The target is 4a-hydroxytetrahydrobiopterin dehydratase from Leptospira.

Target sequence: MRELPKNLNDSEIQDILQSYKDWKFETKDGISFFIFIREFKNFKEAFGFLTKLALVSEKLDHHAEIWNEYNKVRLKLFTHETNSITTRDKDFITKLMDNQNRFRSVSIKKAGVGNQLRLFDFSVKN

Starting minibinder, 64 residues: SEVEEVLQAIADAIENPDSTKEEIVEMAVEAIEVVEDDDEAMKELHGLIKRAMERNGMKVKMKF

Co-folded model of the target and the binder:
């Protein structure tokens, strides 16, 4: 028996929207989805968000449609398998919006000999 | 230069089948501090991440 993710009910949708003010709920052509829109302070902050977005997408095997122009980001999120919003979308939003500075928890710069190469620390902390 | 070396390392990682998406993204995060005063380098870094996302099947429309 295959198990599909559960659709969110109205109460669960409202809880998400109240918790994460940058997220909106829309319905177009009979399909409901979440929309995220933010203009970040600068390119560096938008880029940091995009990298977190990529990591969350990989970890959850769940992907938004992504639009980005410099410091502006827009996401469209729903579950294509069901053509609706489900617990997978809730988990995605929750993980993405979690206030973690993972890439700054351990910042050990090891310059490569003569090349200033960066050492990536994959011991990420939450 | 350090800028050119960092960007080349990311480009090589994108083409390397042994590199993970997480490794490529984390290289890019570290690179932003190196390139942030160089608009052409920032544009290239942005393009590399766009390419990595597209190669992994993500639906993206990104413009520097």
């Amino acid at each position: 028996m295959r198990e599909l993710p559960k659709n969110l009910n109205d109460s669960e949708i409202q809880d998400i929207l109240q918790s994460y003010k940058d997220w909106k709920f829309e319905t177009k052509d009979g399909i409901s989805f979440f929309i995220f829109i933010r203009e970040f302070k600068n390119f560096k902050e938008a880029f940091g968000f995009l990298t977190k977005l990529a990591l969350v997408s990989e970890k959850l095997d769940h992907h938004a449609e992504i639009w980005n122009e410099y410091n502006k980001v827009r996401l469209k999120l729903f579950t294509h398998e069901t053509n609706s919003i489900t617990t997978r979308d809730k988990d995605f939003i929750t993980k993405l919006m979690d206030n973690q500075n993972r890439f700054r928890s351990v910042s050990i710069k090891k310059a490569g000999v003569g090349n200033q190469l960066r050492l990536f620390d994959f011991s990420v902390k939450n | 230069s350090e800028v050119e070396e960092v960007l080349q390392a990311i480009a090589d990682a994108i083409e390397n089948p042994d590199s993970t998406k997480e490794e490529i993204v984390e290289m890019a995060v570290e690179a932003i501090e190196v390139v942030e005063d160089d608009d052409e380098a920032m544009k290239e870094l942005h393009g590399l991440i766009k390419r990595a996302m597209e190669r992994n099947g993500m639906k993206v429309k990104m413009k520097f």

The site on the target combines a helical face, including Phe43, Lys44, Phe47, Thr51 and Glu58, with a strand from Glu65 to Glu69 and the loop residue Tyr70. The binder meets it with its second and third helices and a short strand. All structures and outcomes here are computed predictions, not laboratory measurements. Each mutant is compared with the template, the best design so far.

## Mutant 1

Q: Is tyrosine in place of the binder's Val34 harmful or helpful to the complex?

A: Neither; it is predicted to be roughly neutral. Neither side chain makes a lasting target contact from this second-helix position, which may explain the tolerance. The template keeps valine.

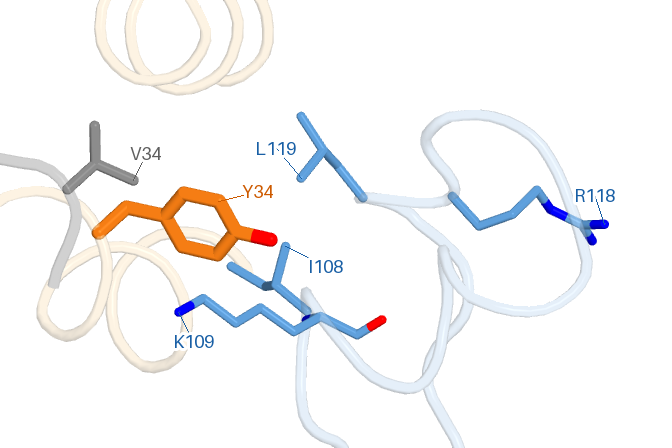
Tyrosine (orange) in place of Val34 (gray), with target residues Ile108, Lys109, Arg118 and Leu119 in blue. These views use one predicted model apiece and draw its polar contacts as dashes; the text counts only contacts that most of the models share.

## Mutant 2

Q: Does histidine in place of Lys61 weaken or strengthen the binder's grip?

A: It greatly strengthens the predicted grip. Both residues pair the binder's strand with the backbone of target Ile66 and Asn68 and rest against Trp67. Histidine also packs against and hydrogen-bonds to target Glu65, so its compact polar ring probably fits this surface better. This mutant becomes the template.

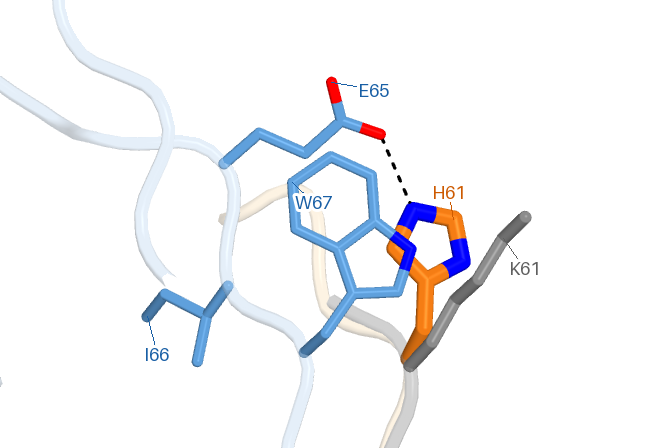
Histidine in place of Lys61, with target Glu65, Ile66 and Trp67.

## Mutant 3

Q: What does leucine in place of the binder's Phe64 do to complex formation?

A: Complex formation is predicted to be strongly disfavoured. Phenylalanine, at the binder's tail, lies against target Phe43 and Tyr70. With leucine the binder cannot be placed reliably, suggesting that a smaller, branched hydrophobic group cannot replace the ring. Phe64 stays.

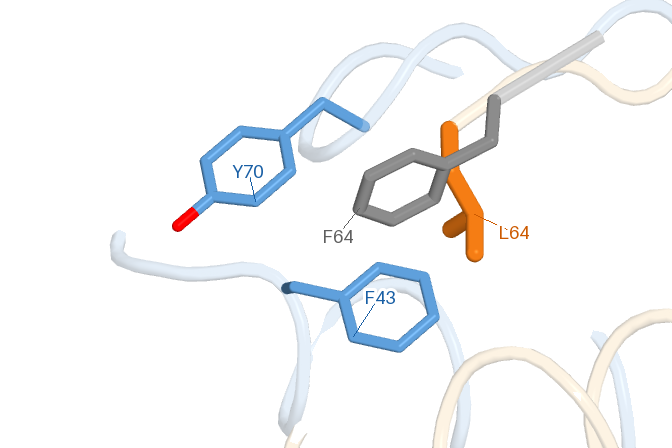
Leucine in place of Phe64, with target Phe43 and Tyr70.

## Mutant 4

Q: Would tyrosine in place of the binder's Lys59 improve, impair or maintain binding?

A: It is expected to impair binding severely. Tyrosine keeps this strand position's packing against target Glu65 and its backbone hydrogen bond to Ile66, but loses the salt bridge to Glu65. The missing charge is a plausible cause, though the binder also shifts and its Ile32 leaves target Phe43. Lys59 stays.

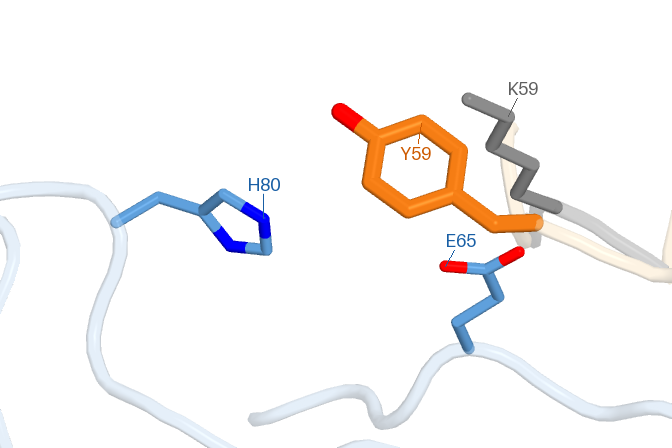
Tyrosine in place of Lys59, with target Glu65 and His80.

## Mutant 5

Q: Does tyrosine in place of the binder's Phe64 help or harm the complex?

A: It is predicted to harm it. The ring still meets target Phe43 and Tyr70, while binder His46 gains contact with target Phe47 and binder Ile32 loses Phe43. The added hydroxyl may suit these aromatic surroundings poorly, but the contacts give no clear cause. The edit is dropped.

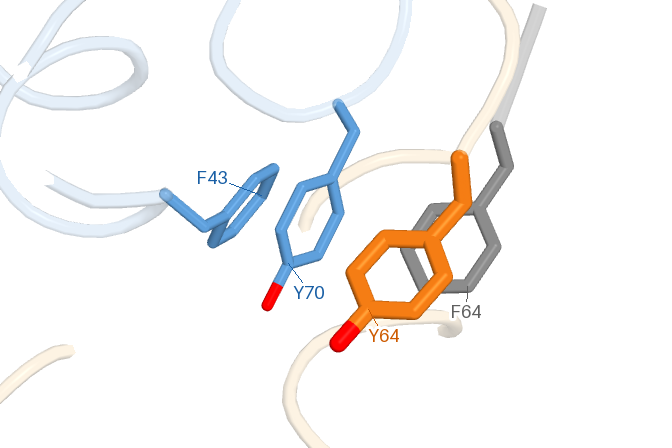
Tyrosine in place of Phe64, with target Phe43 and Tyr70.

## Mutant 6

Q: Is the binder's grip stronger or weaker with methionine in place of His61?

A: The modelled grip is much weaker. Methionine preserves the backbone pairing and the contact with target Trp67 but, like the earlier lysine, does not engage Glu65. That supports the Glu65 interaction as histidine's advantage. Binder Ile32 and Met53 also lose target Phe43 and Leu50 respectively, although binder His46 gains Phe47. His61 stays.

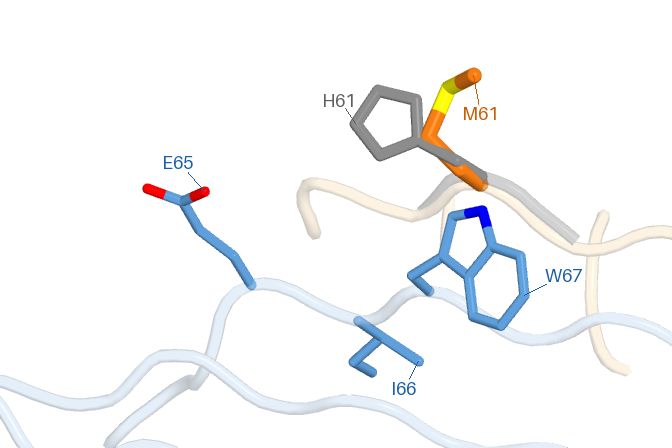
Methionine in place of His61, with target Glu65, Ile66 and Trp67.

## Mutant 7

Q: How does glutamine in place of the binder's Glu36 affect complex formation?

A: Complex formation is predicted to be disfavoured. A salt bridge from the second helix to target Lys44 becomes a hydrogen bond, and binder Ile32 loses target Phe43. Since the two side chains are similar in size, the negative charge probably matters. The template keeps glutamate.

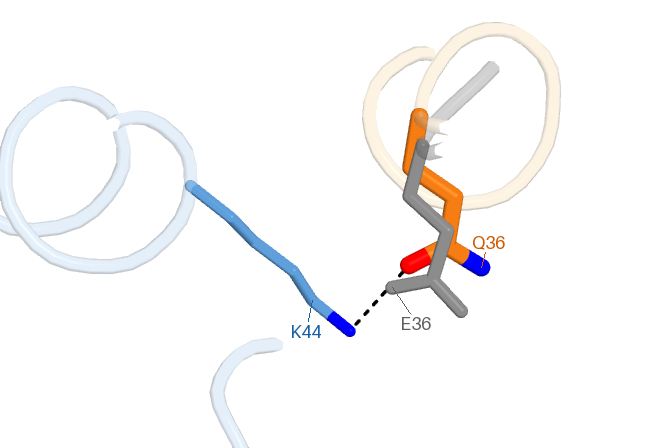
Glutamine in place of Glu36, with target Lys44.

## Mutant 8

Q: Is phenylalanine in place of the binder's Ile32 likely to improve, impair or maintain binding?

A: Predicted binding is greatly impaired. From the second helix, isoleucine touches target Phe43, Lys44 and Phe47. Phenylalanine misses Phe43, and binder Ala28 loses Phe47. New contacts form elsewhere with target Phe47, Ile66 and Phe120, yet the ring seems too bulky to preserve the local fit. Ile32 stays.

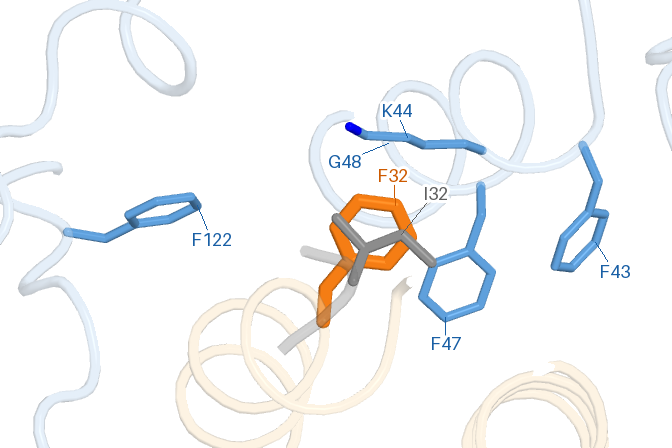
Phenylalanine in place of Ile32, with target residues including Phe43, Lys44 and Phe47.

## Mutant 9

Q: Is arginine in place of the binder's Phe64 harmful or helpful to the complex?

A: It is predicted to be very harmful. Phenylalanine nestles against target Phe43 and Tyr70, whereas arginine yields no trustworthy arrangement of the complex. A flexible, charged side chain presumably matches this aromatic patch badly. The template is unchanged.

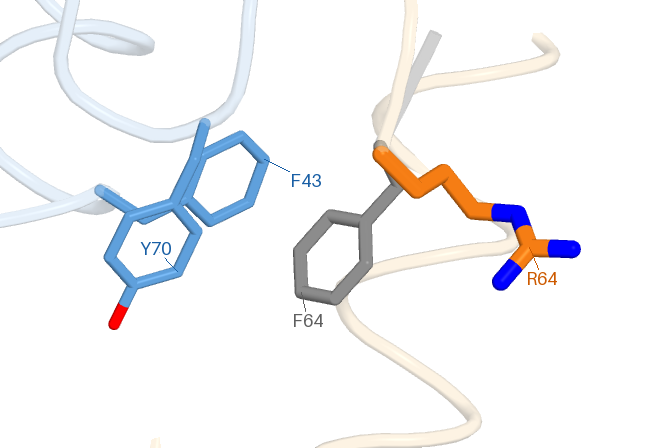
Arginine in place of Phe64, with target Phe43 and Tyr70.

## Mutant 10

Q: Does isoleucine in place of Lys59 tighten or loosen the binder's grip?

A: It loosens the computed grip. Packing against target Glu65 and the backbone bond to Ile66 survive, but the salt bridge goes, as does a contact between binder Val29 and target Phe103. Together with the tyrosine result, this suggests a preference for positive charge here. Lysine is retained.

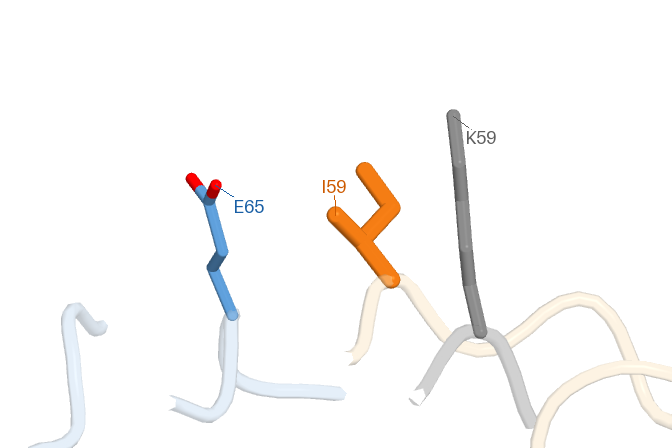
Isoleucine in place of Lys59, with target Glu65.

## Mutant 11

Q: What happens to complex formation with glutamate in place of the binder's Val29?

A: It is predicted to be favoured. Valine, in the second helix, touches target Thr51 and Phe103, while glutamate touches only Thr51. A polar group may suit the threonine's surroundings, but no new bond appears and the contacts do not explain the gain. Glu29 joins His61 in the template.

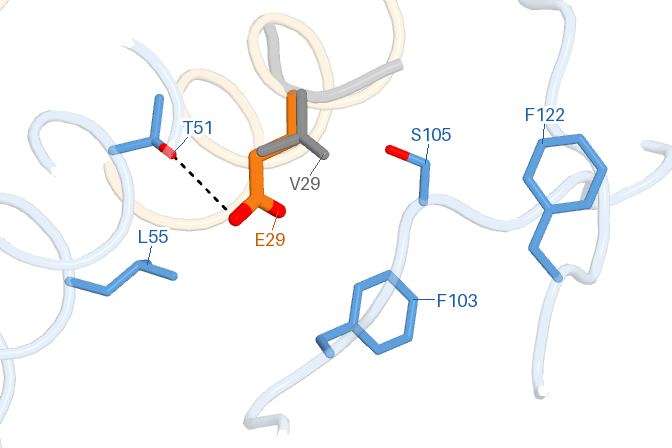
Glutamate in place of Val29, with target residues including Thr51, Leu55 and Phe103.

## Mutant 12

Q: Would glutamine in place of the binder's Glu2 improve, impair or maintain binding?

A: It is expected to maintain binding at about the same level. The binder shifts, but neither residue holds a steady target contact from this spot in the first helix, so its charge probably matters little. The edit is not carried forward.

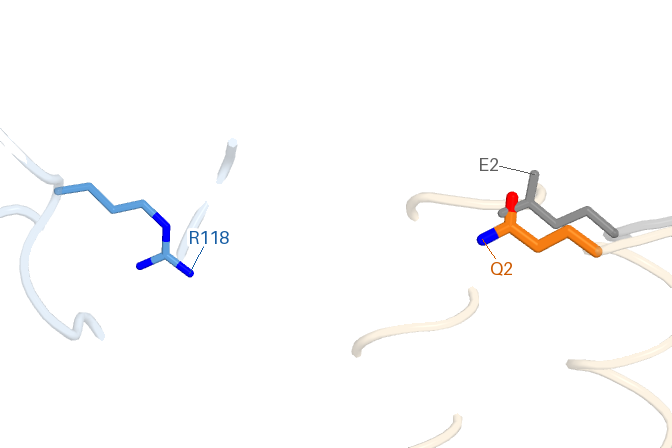
Glutamine in place of Glu2, with target Arg118.

## Mutant 13

Q: Now that the template carries Glu29, is leucine in place of its Phe64 helpful or harmful?

A: Again it is predicted to be very harmful. The template's ring still sits against target Phe43 and Tyr70, and leucine again leaves the binder's position uncertain. Glu29 apparently cannot make up for losing that ring. Phe64 stays.

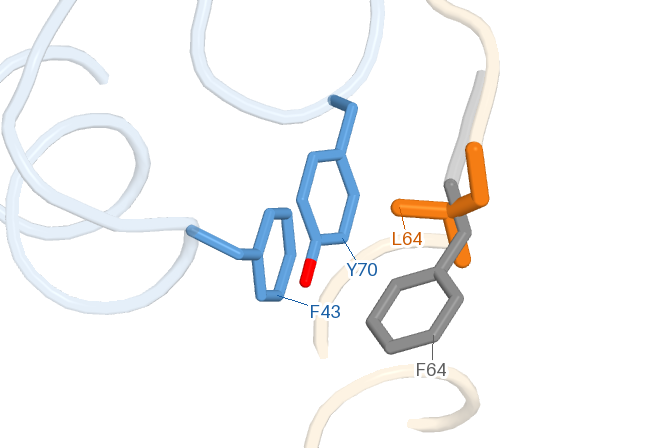
Leucine in place of Phe64, with target Phe43 and Tyr70.

## Mutant 14

Q: Does arginine in place of Met62 weaken or strengthen the binder's grip?

A: It greatly weakens the predicted grip. Methionine packs against target Asn68 from the middle of the binder's strand. Arginine gives no dependable model of the complex, so its contacts are unknown; its size and charge may be hard to accommodate. Met62 stays.

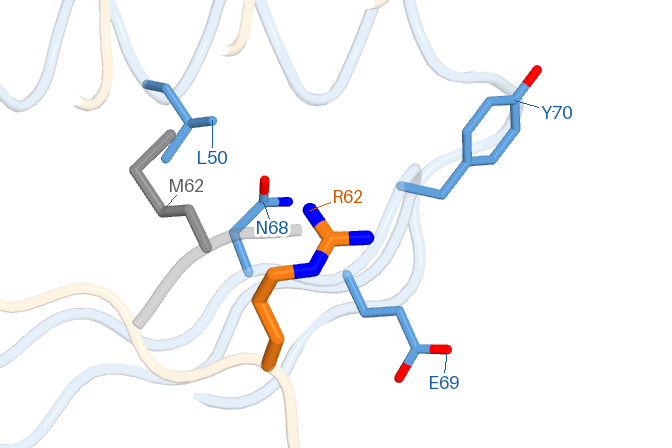
Arginine in place of Met62, overlaid on the earlier design's pose, with target Leu50, Asn68, Glu69 and Tyr70.

## Mutant 15

Q: What does phenylalanine in place of the binder's Lys21 do to complex formation?

A: Complex formation is predicted to be favoured. This second-helix position gives up its salt bridge to target Glu58, but the ring lies against both Glu58 and Ala54. Binder Asn56 now hydrogen-bonds to Glu58, and binder Glu26 and Glu36 gain packing against target Leu55 and Lys44 respectively. These gains plausibly outweigh the lost charge pair. This mutant becomes the template.

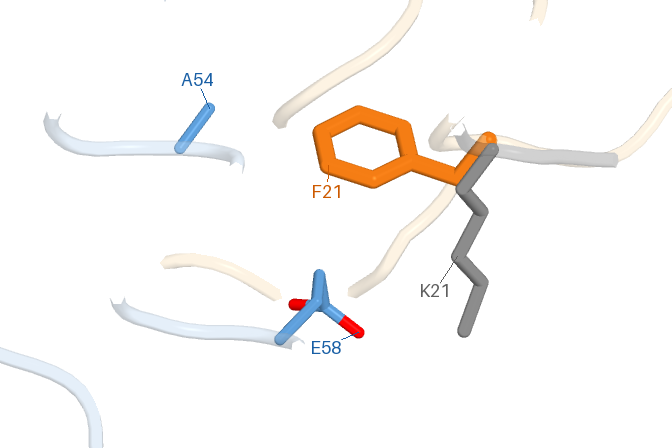
Phenylalanine in place of Lys21, with target Ala54 and Glu58.

## Mutant 16

Q: Is histidine in place of the binder's Met62 likely to improve, impair or maintain binding?

A: Predicted binding is severely impaired. Where methionine rests against target Asn68, histidine only grazes Asn68 and Glu69. The binder shifts, gaining hydrogen bonds to target Thr51 and Asn68 but losing some second-helix contacts with target Ala54, Leu55 and Glu58. As with arginine, a polar group seems a poor substitute for methionine's nonpolar chain. The edit is dropped.

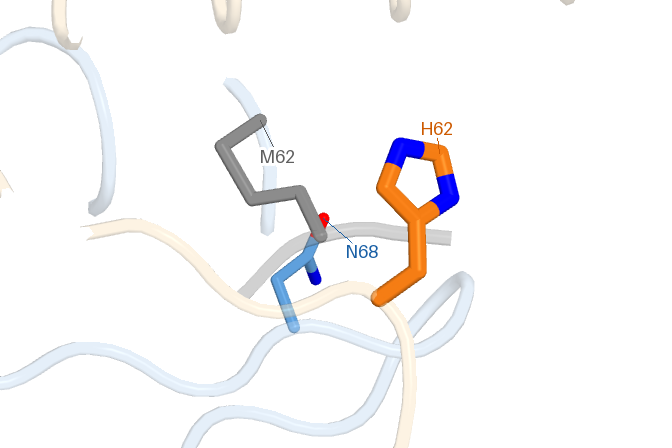
Histidine in place of Met62, with the old binder overlaid on the new pose and target Asn68 shown.

## What the target wants

The best design in the series carries phenylalanine in place of Lys21, glutamate in place of Val29 and histidine in place of Lys61. Its predicted binding is far better than that of the starting design.

Final sequence: SEVEEVLQAIADAIENPDSTFEEIVEMAEEAIEVVEDDDEAMKELHGLIKRAMERNGMKVHMKF

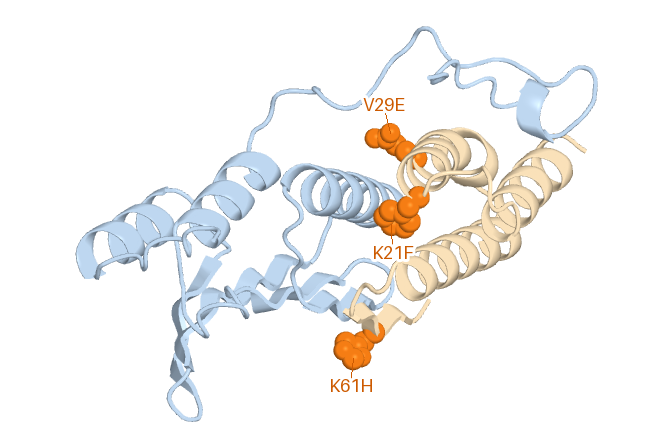
The whole final complex, with the target pale blue, the binder pale orange and the side chains that differ from the start as orange spheres.

The predictions favour a binder strand that pairs with the backbone of target Ile66, Asn68 and Tyr70. On that strand, they prefer histidine at 61 to hydrogen-bond with target Glu65, and flexible, nonpolar methionine at 62. Lysine is preferred at 59, although its salt bridge is absent from the final model. Just beyond, position 64 does best with phenylalanine against target Phe43 and Tyr70.

On the binder's second helix, they favour isoleucine at 32 against target Phe43 and Phe47, a negative charge at 36 facing target Lys44, and phenylalanine at 21 over target Ala54 and Glu58. Glutamate at 29 is also preferred, for unclear reasons.

They argue against uncharged replacements at binder positions 36 and 59, a bulky ring at 32, polar or charged groups at 62, and leucine, arginine or even tyrosine at 64. The edits at 2 and 34, which lack steady target contacts, make little predicted difference.